# Sequence swaps in a minibinder against a DUF6455 domain-containing protein

Target, a DUF6455 domain-containing protein from Hyphomicrobiales: MFSIRNLFDHSGNQLLFQAMLDKLGLRQAILTRHNSGTVMRRAEERCAECGREESCRIWLDEMDEPIEAPRFCRNHDLFERLKHDIEAEELLQTAR

Starting binder, 93 residues: NLAIIIIQILRELAEKAIRKLEKQLKKVRERRERRRERARERGELSEEEERVFREMEADDEEQEKRKRARIRAIREDFLEAVAFILLIAAHLA

Structure prediction before any mutation:
Amino acid sequence: MFSIRNLFDHSGNQLLFQAMLDKLGLRQAILTRHNSGTVMRRAEERCAECGREESCRIWLDEMDEPIEAPRFCRNHDLFERLKHDIEAEELLQTAR
Amino acid sequence: NLAIIIIQILRELAEKAIRKLEKQLKKVRERRERRRERARERGELSEEEERVFREMEADDEEQEKRKRARIRAIREDFLEAVAFILLIAAHLA
Repeated sequence: MFSIRNLFDHSGNQLLFQAMLDKLGLRQAILTRHNSGTVMRRAEERCAECGREESCRIWLDEMDEPIEAPRFCRNHDLFERLKHDIEAEELLQTAR
Repeated sequence: NLAIIIIQILRELAEKAIRKLEKQLKKVRERRERRRERARERGELSEEEERVFREMEADDEEQEKRKRARIRAIREDFLEAVAFILLIAAHLA
């Protein structure tokens, strides 16, 4: 039997993921990708398994204008790839 | 002449990249100083807050190391490029 309370607990992790996207300035980049639904779902699953939710809240509260996600974040590599992809796409568009 | 123009363009690109990195270094150093000030004034920080601050310090230390290394690399690449351009110009004379 499925608990409504468990759904709200998972929603808390989803909110942390969304806040991280906003903090890093990557929200629009991930949403405009053709496979954005799959990428979002996998990233949210990593957040649900993370176990560092309170650390993430503290980091989000304390960090100002970060260049990089915290090293403890399970999505750290994803965020770095998104940054690199944005930079590569911008270079390609400039070359046209 | 052409060699001088190319060297000036390379200098401008290197200086721009270095200024960006120096701005980022300043931000990282300011964040580290704020955390150290909080540690000196330590009141009732939770165990998790202390853990996150330690991890943020380690991350910032690594970021500073990478940015300093990148600045050194840009300077070295610029000087190498200038030396190469001047060598070619001397051979064409």

The starting binder set two helices against the target stretch from Arg52 to Arg71, where hydrophobic Ile58, Trp59, Met63 and Ile67 lay among acidic residues. The structures and the effect of every swap were inferred by computation, not measured. Each trial changed binder residues in the baseline, the best design up to that point.

## Trial 1: valine in place of Asp59, asparagine in place of Gln63

Asp59 had hydrogen-bonded to the backbone of target Arg71, while Gln63 grazed target Ile67 and Glu68. The swaps left predicted affinity about the same and were not kept. Val59 lay against target Glu68 and Arg71, and Asn63 hydrogen-bonded to Glu68, but the backbone bond and binder Arg66's salt bridge to Glu68 disappeared. Gains and losses may have cancelled.

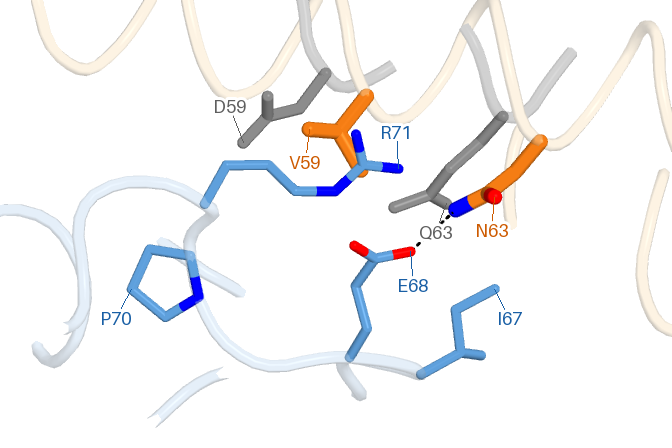
Swaps at 59 and 63 (old side chains gray, new orange), with target Ile67, Glu68 and Arg71 in blue. Throughout, dashed lines are the polar contacts of just the one model drawn; some don't hold up in repeat predictions, and the text doesn't count them.

## Trial 2: lysine in place of Arg51, glycine in place of Glu55

Arg51 had rested against target Arg52, with which Glu55 formed a salt bridge. Predicted binding deteriorated, and the baseline stood. Lys51 kept a positive charge near that arginine while Gly55 made no lasting contact, probably leaving the repulsion uncompensated. Glycine also tends to weaken helices.

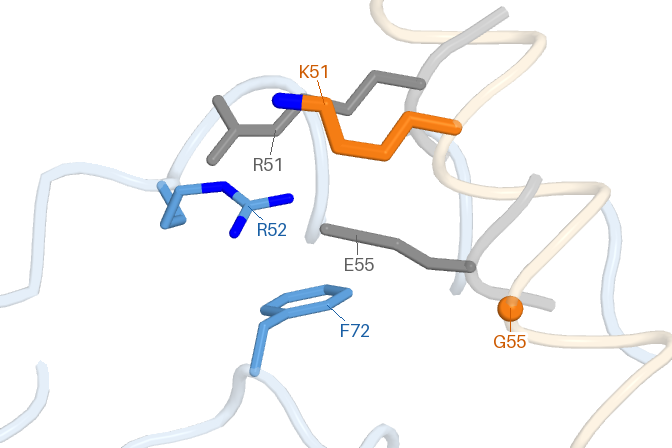
Lysine at 51 and glycine at 55, with target Arg52 and Phe72.

## Trial 3: threonine in place of Ile18, glutamate in place of Arg31

Ile18 had no persistent target contact, and Arg31 touched target Met63. In the prediction this variant looked like an improvement, and it became the baseline. Glu31 hydrogen-bonded to the backbone of target Asp64 and Glu65, and binder Lys20 gained a salt bridge to target Glu87. Thr18 stayed off the interface, making Glu31 the likelier contributor, although neither swap was tested alone.

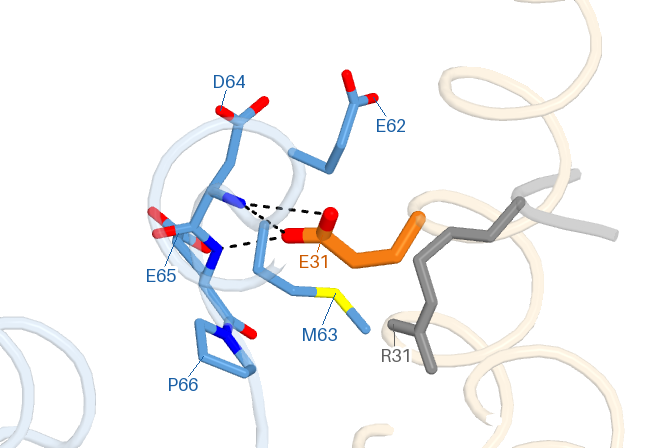
Glutamate in place of Arg31, with target Met63, Asp64 and Glu65.

## Trial 4: arginine in place of Glu48, glutamate in place of Asp59

Glu48 had formed a salt bridge with target Arg52 and a hydrogen bond with target Ser55; Asp59 held the backbone of target Arg71. The swaps destabilized the modelled complex and were dropped. Glu59 preserved the backbone bond, whereas Arg48 lost both polar links, the more plausible cost.

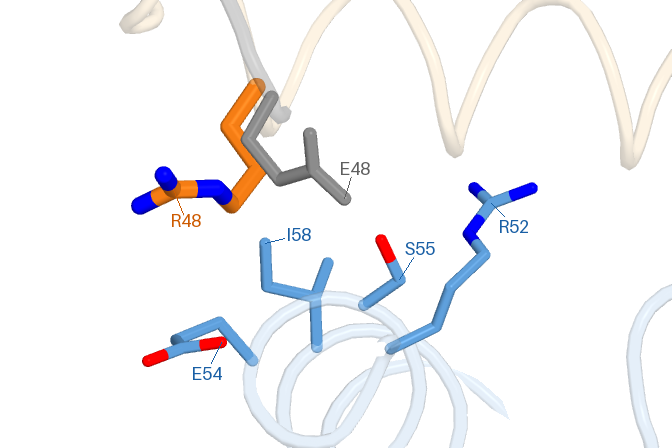
Arginine in place of Glu48, with target Arg52, Glu54, Ser55 and Ile58.

## Trial 5: methionine in place of Lys20, arginine in place of Glu30

Lys20 had paired with target Glu87, while Glu30 had no stable partner. The swaps were predicted to be affinity-enhancing and were carried forward. Met20 settled against target Glu87 and Leu91, Arg30 brushed target Glu65, and binder Gln24 gained a hydrogen bond to Glu87. Hydrophobic packing on the target helix and a more favorable charge beside its acidic loop may both have helped.

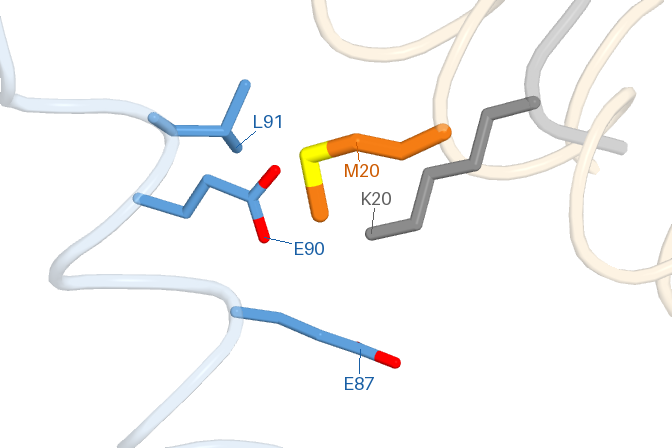
Methionine in place of Lys20, with target Glu87, Glu90 and Leu91.

## Trial 6: asparagine in place of Gln24, aspartate in place of Glu55

Gln24 had spanned target Ile67 and Glu87, and Glu55 bridged to target Arg52. The changes sharply decreased predicted affinity and were discarded. The binder shifted, Asn24 lost both contacts, and Asp55 only skimmed the target. Each side chain was one carbon shorter, suggesting that reach mattered as well as chemistry.

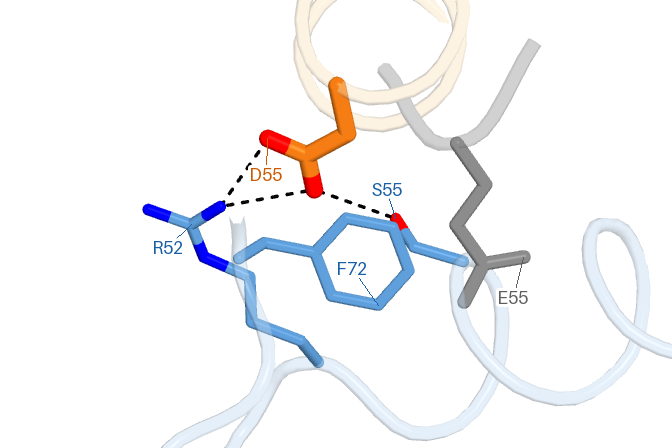
Aspartate in place of Glu55 near target Arg52 and Phe72, with the old binder laid onto the new pose.

## Trial 7: lysine in place of Arg34, leucine in place of Arg54

Arg34 had formed a salt bridge with target Asp64; Arg54 had no regular contact. Predicted binding remained comparable, and the baseline was unchanged. Lys34 kept the bridge and Leu54 stayed clear of the target, so either positive residue appeared adequate at 34.

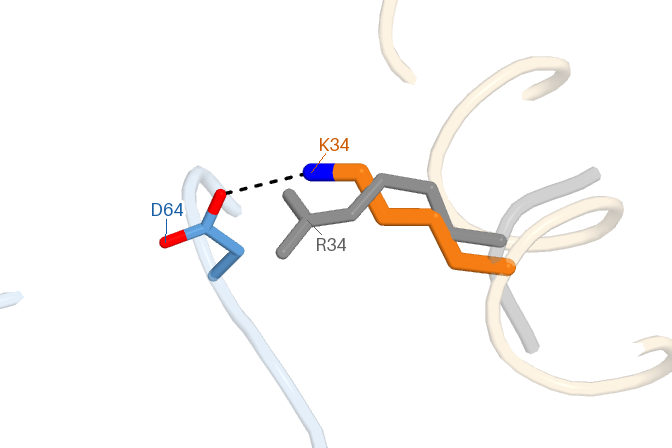
Lysine in place of Arg34, with target Asp64.

## Trial 8: glutamate in place of Arg35, alanine in place of Lys67

Arg35 had leaned on target Glu62, and binder Lys67 touched target Ile67 near target Lys83. The modelled variant looked like a large step backward and was dropped. No reliable arrangement emerged, so its contacts could not be read. Repulsion between Glu35 and the acidic target surface was one possible cause.

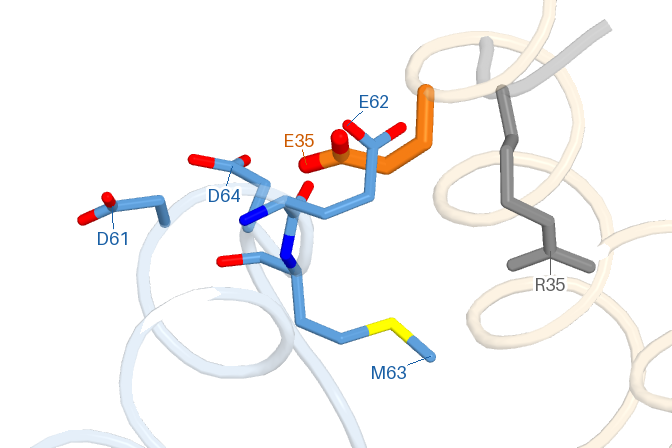
Glutamate in place of Arg35, laid onto the earlier pose near target Asp61, Glu62 and Asp64.

## Trial 9: threonine in place of Gln24, lysine in place of Glu31

Gln24 had contacted target Ile67 and Glu87, while Glu31 held the backbone of target Asp64 and Glu65. The swaps strongly destabilized the predicted complex and were not kept. The binder could not be placed with confidence. Threonine may have been too short, and lysine's side chain cannot accept hydrogen bonds from backbone amides.

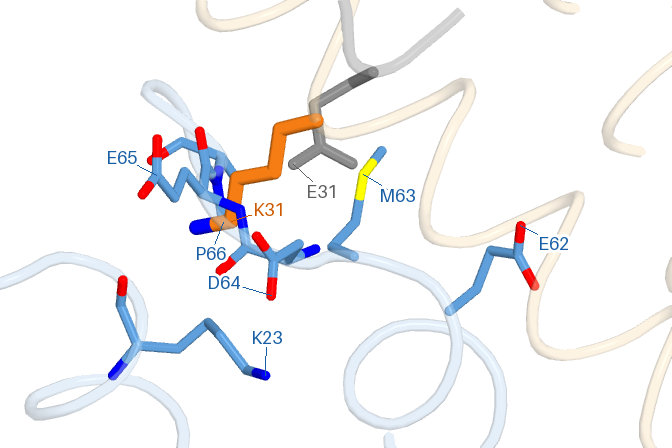
Lysine in place of Glu31, laid onto the earlier pose near target Asp64 and Glu65.

## Trial 10: arginine in place of Glu31, glutamine in place of Met56

Glu31 had bonded to the target loop's backbone, and Met56 nestled against target Trp59, Glu62 and Met63. The pair was computed to be strongly affinity-reducing and was rejected. No dependable pose resulted. Because the starting design had formed an interface with Arg31, putting a polar residue on the hydrophobic patch may have added to the damage.

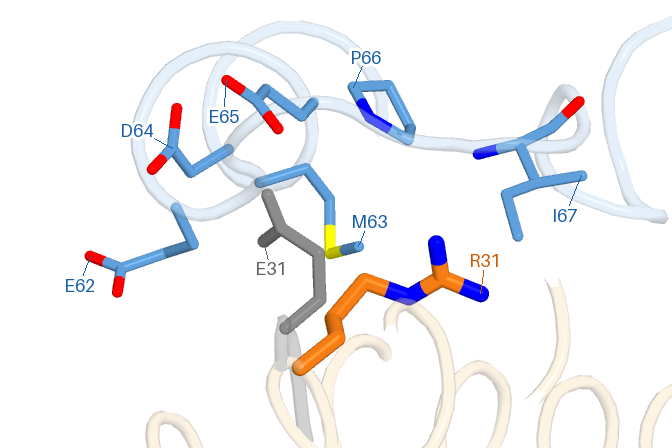
Arginine in place of Glu31, with target Met63, Asp64 and Glu65.

## Trial 11: leucine, asparagine, aspartate and glycine in place of Lys16, Arg38, Glu48 and Arg66

Lys16 had hydrogen-bonded to the backbone of target Glu90 and Gln93. The other three formed salt bridges with target Glu62, Arg52 and Glu68, respectively. The swaps greatly decreased predicted affinity, and the baseline stood. Leu16 still touched target Leu91 and Asn38 hydrogen-bonded to target Glu62, but all three bridges vanished, probably a cumulative cost.

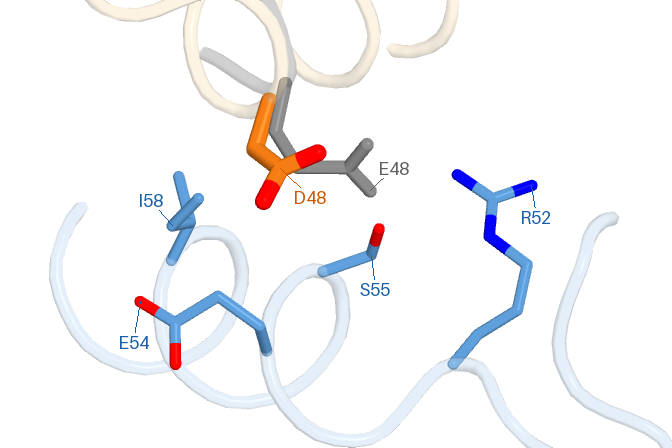
Aspartate in place of Glu48, with target Arg52, Glu54, Ser55 and Ile58.

## Trial 12: glutamine in place of Glu31, arginine in place of Glu62

Glu31 had gripped the backbone of target Asp64 and Glu65, and binder Glu62 grazed target Arg71. Predicted binding deteriorated severely, so neither swap was kept. Gln31 retained the bond to Glu65 but not to Asp64, and Arg62 brought like charge near Arg71. Weaker loop anchoring, repulsion or both could have been responsible.

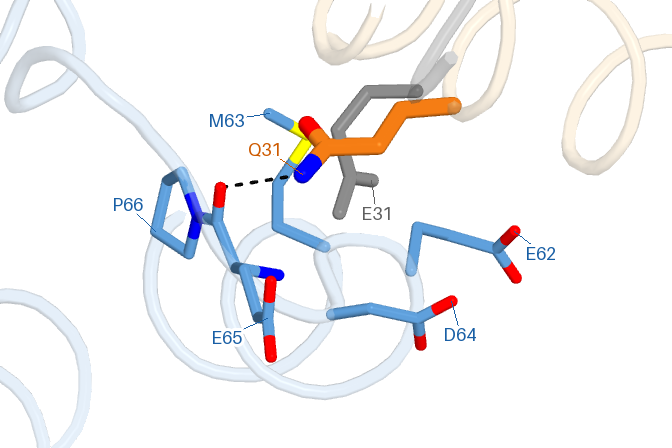
Glutamine in place of Glu31, with target Asp64 and Glu65.

## Trial 13: alanine, methionine, leucine and leucine in place of Val28, Arg34, Asp59 and Gln63

These residues had contacted target Ile67, Asp64, Arg71 and Glu68, respectively. The computed result looked like a major setback, and the variant was dropped. Its placement was too uncertain to show contacts. Removing polar partners of a charged loop was a plausible cause, but no single swap could be blamed.

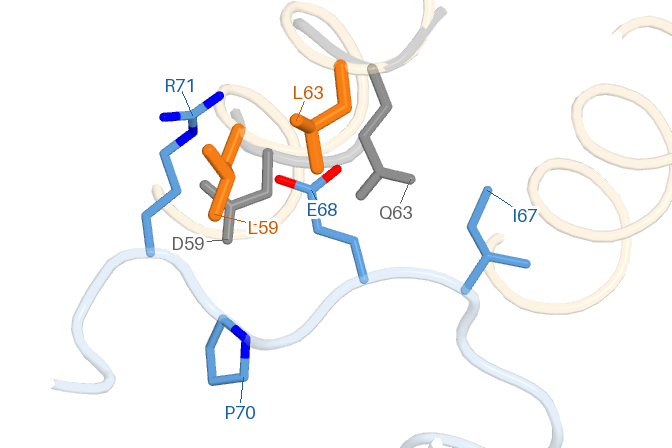
Leucines at 59 and 63, laid onto the earlier pose near target Ile67, Glu68 and Arg71.

## Trial 14: phenylalanine, threonine, tyrosine and isoleucine in place of Ala17, Met20, Arg35 and Glu55

Ala17 and Met20 had met target Leu91, Arg35 touched target Glu62, and Glu55 paired with target Arg52. The swaps greatly destabilized the modelled complex and were discarded. Without a trustworthy pose, crowding by the aromatic rings and loss of the salt bridge remained conjectures.

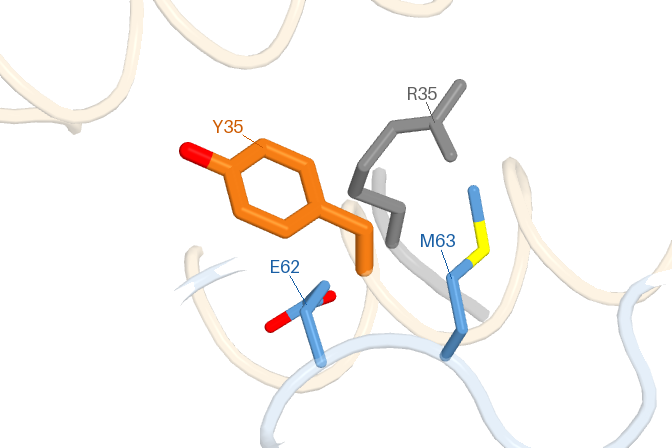
Tyrosine in place of Arg35, laid onto the earlier pose near target Glu62 and Met63.

## Trial 15: arginine, valine, lysine and alanine in place of Glu12, Leu13, Arg34 and Lys67

Glu12 had lacked a consistent partner, and Leu13 just reached target Leu91. Arg34 bridged to target Asp64, and Lys67 touched target Ile67. The set was predicted to be affinity-enhancing and became the baseline. Val13 fitted against target Leu91, Thr94 and Ala95, Arg12 brushed the target's last residues, and binder Ile9 gained contact with Ala95. Lys34 kept the bridge, while Ala67 left the interface. The extended packing probably helped, though no swap was isolated. Tolerance of Ala67 here pointed toward Glu35 as the problem in trial 8.

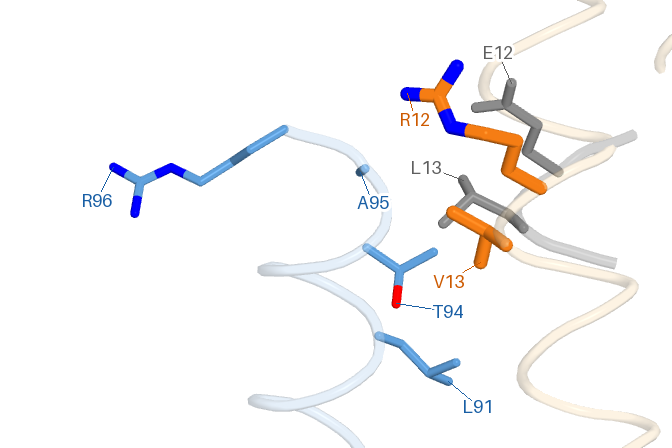
Valine at 13 and arginine at 12, with target Leu91, Thr94, Ala95 and Arg96.

## Trial 16: tyrosine in place of Lys27, isoleucine in place of Asp59

Lys27 had lain against target Ile67, and Asp59 bonded to the backbone of target Arg71. The changes sharply decreased predicted affinity and were not kept. No reliable structure was available to explain why. Valine had given up the same bond in trial 1 without a net penalty, so the bulk of either new side chain may have mattered.

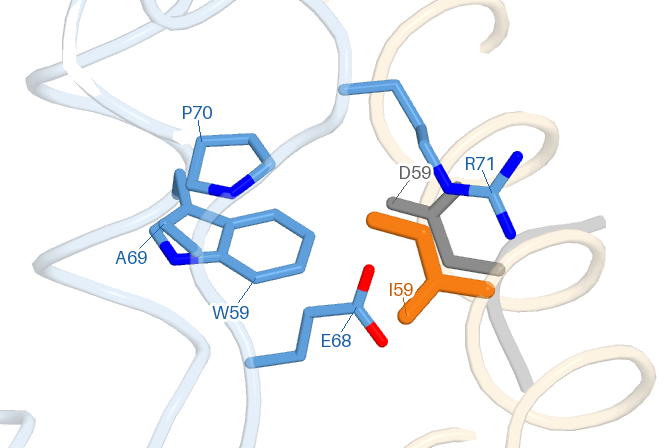
Isoleucine in place of Asp59, with target Glu68, Pro70 and Arg71.

## The final design and what the target favored

The best design came from trial 15. It ranked far above the start, had a confidently predicted interface, and carried Arg12, Val13, Thr18, Met20, Arg30, Glu31, Lys34 and Ala67.

Final binder: NLAIIIIQILRRVAEKATRMLEKQLKKVRREREKRRERARERGELSEEEERVFREMEADDEEQEKRARARIRAIREDFLEAVAFILLIAAHLA

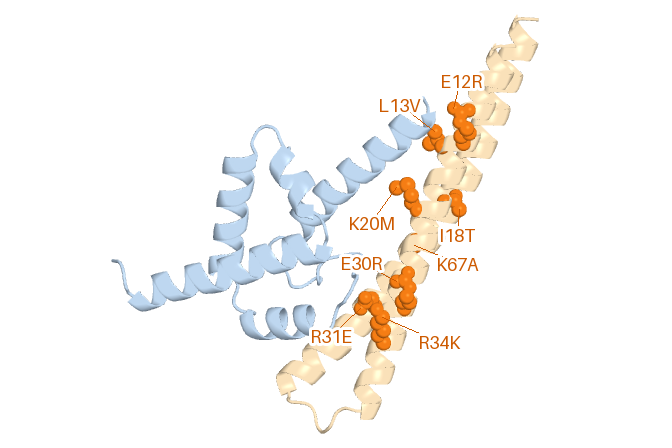
The final complex, with the target pale blue, the binder pale orange and the changed side chains as orange spheres.

On the binder's first helix, the predictions favored nonpolar Ile9, Val13, Ala17 and Met20 along the target helix from Glu87 to Ala95, with Gln24 long enough to span target Ile67 and Glu87. Glutamate at 31 suited the backbone of target Asp64 and Glu65 despite their charge, while positive residues at 30, 34, 38 and 42 paired with the acidic side chains of that region.

On the second helix, they favored hydrophobic Val52 and Met56 over the patch around target Trp59, glutamates at 48 and 55 for target Arg52, Asp59 for the backbone of target Arg71, and Arg66 for target Glu68.

They disfavored variants that shortened side chains at binder positions 24, 48 or 55, replaced Glu31, made 35 acidic or 56 polar, or added aromatic bulk at 17, 27 or 35. Because every trial combined swaps, these preferences for individual positions remained inferences.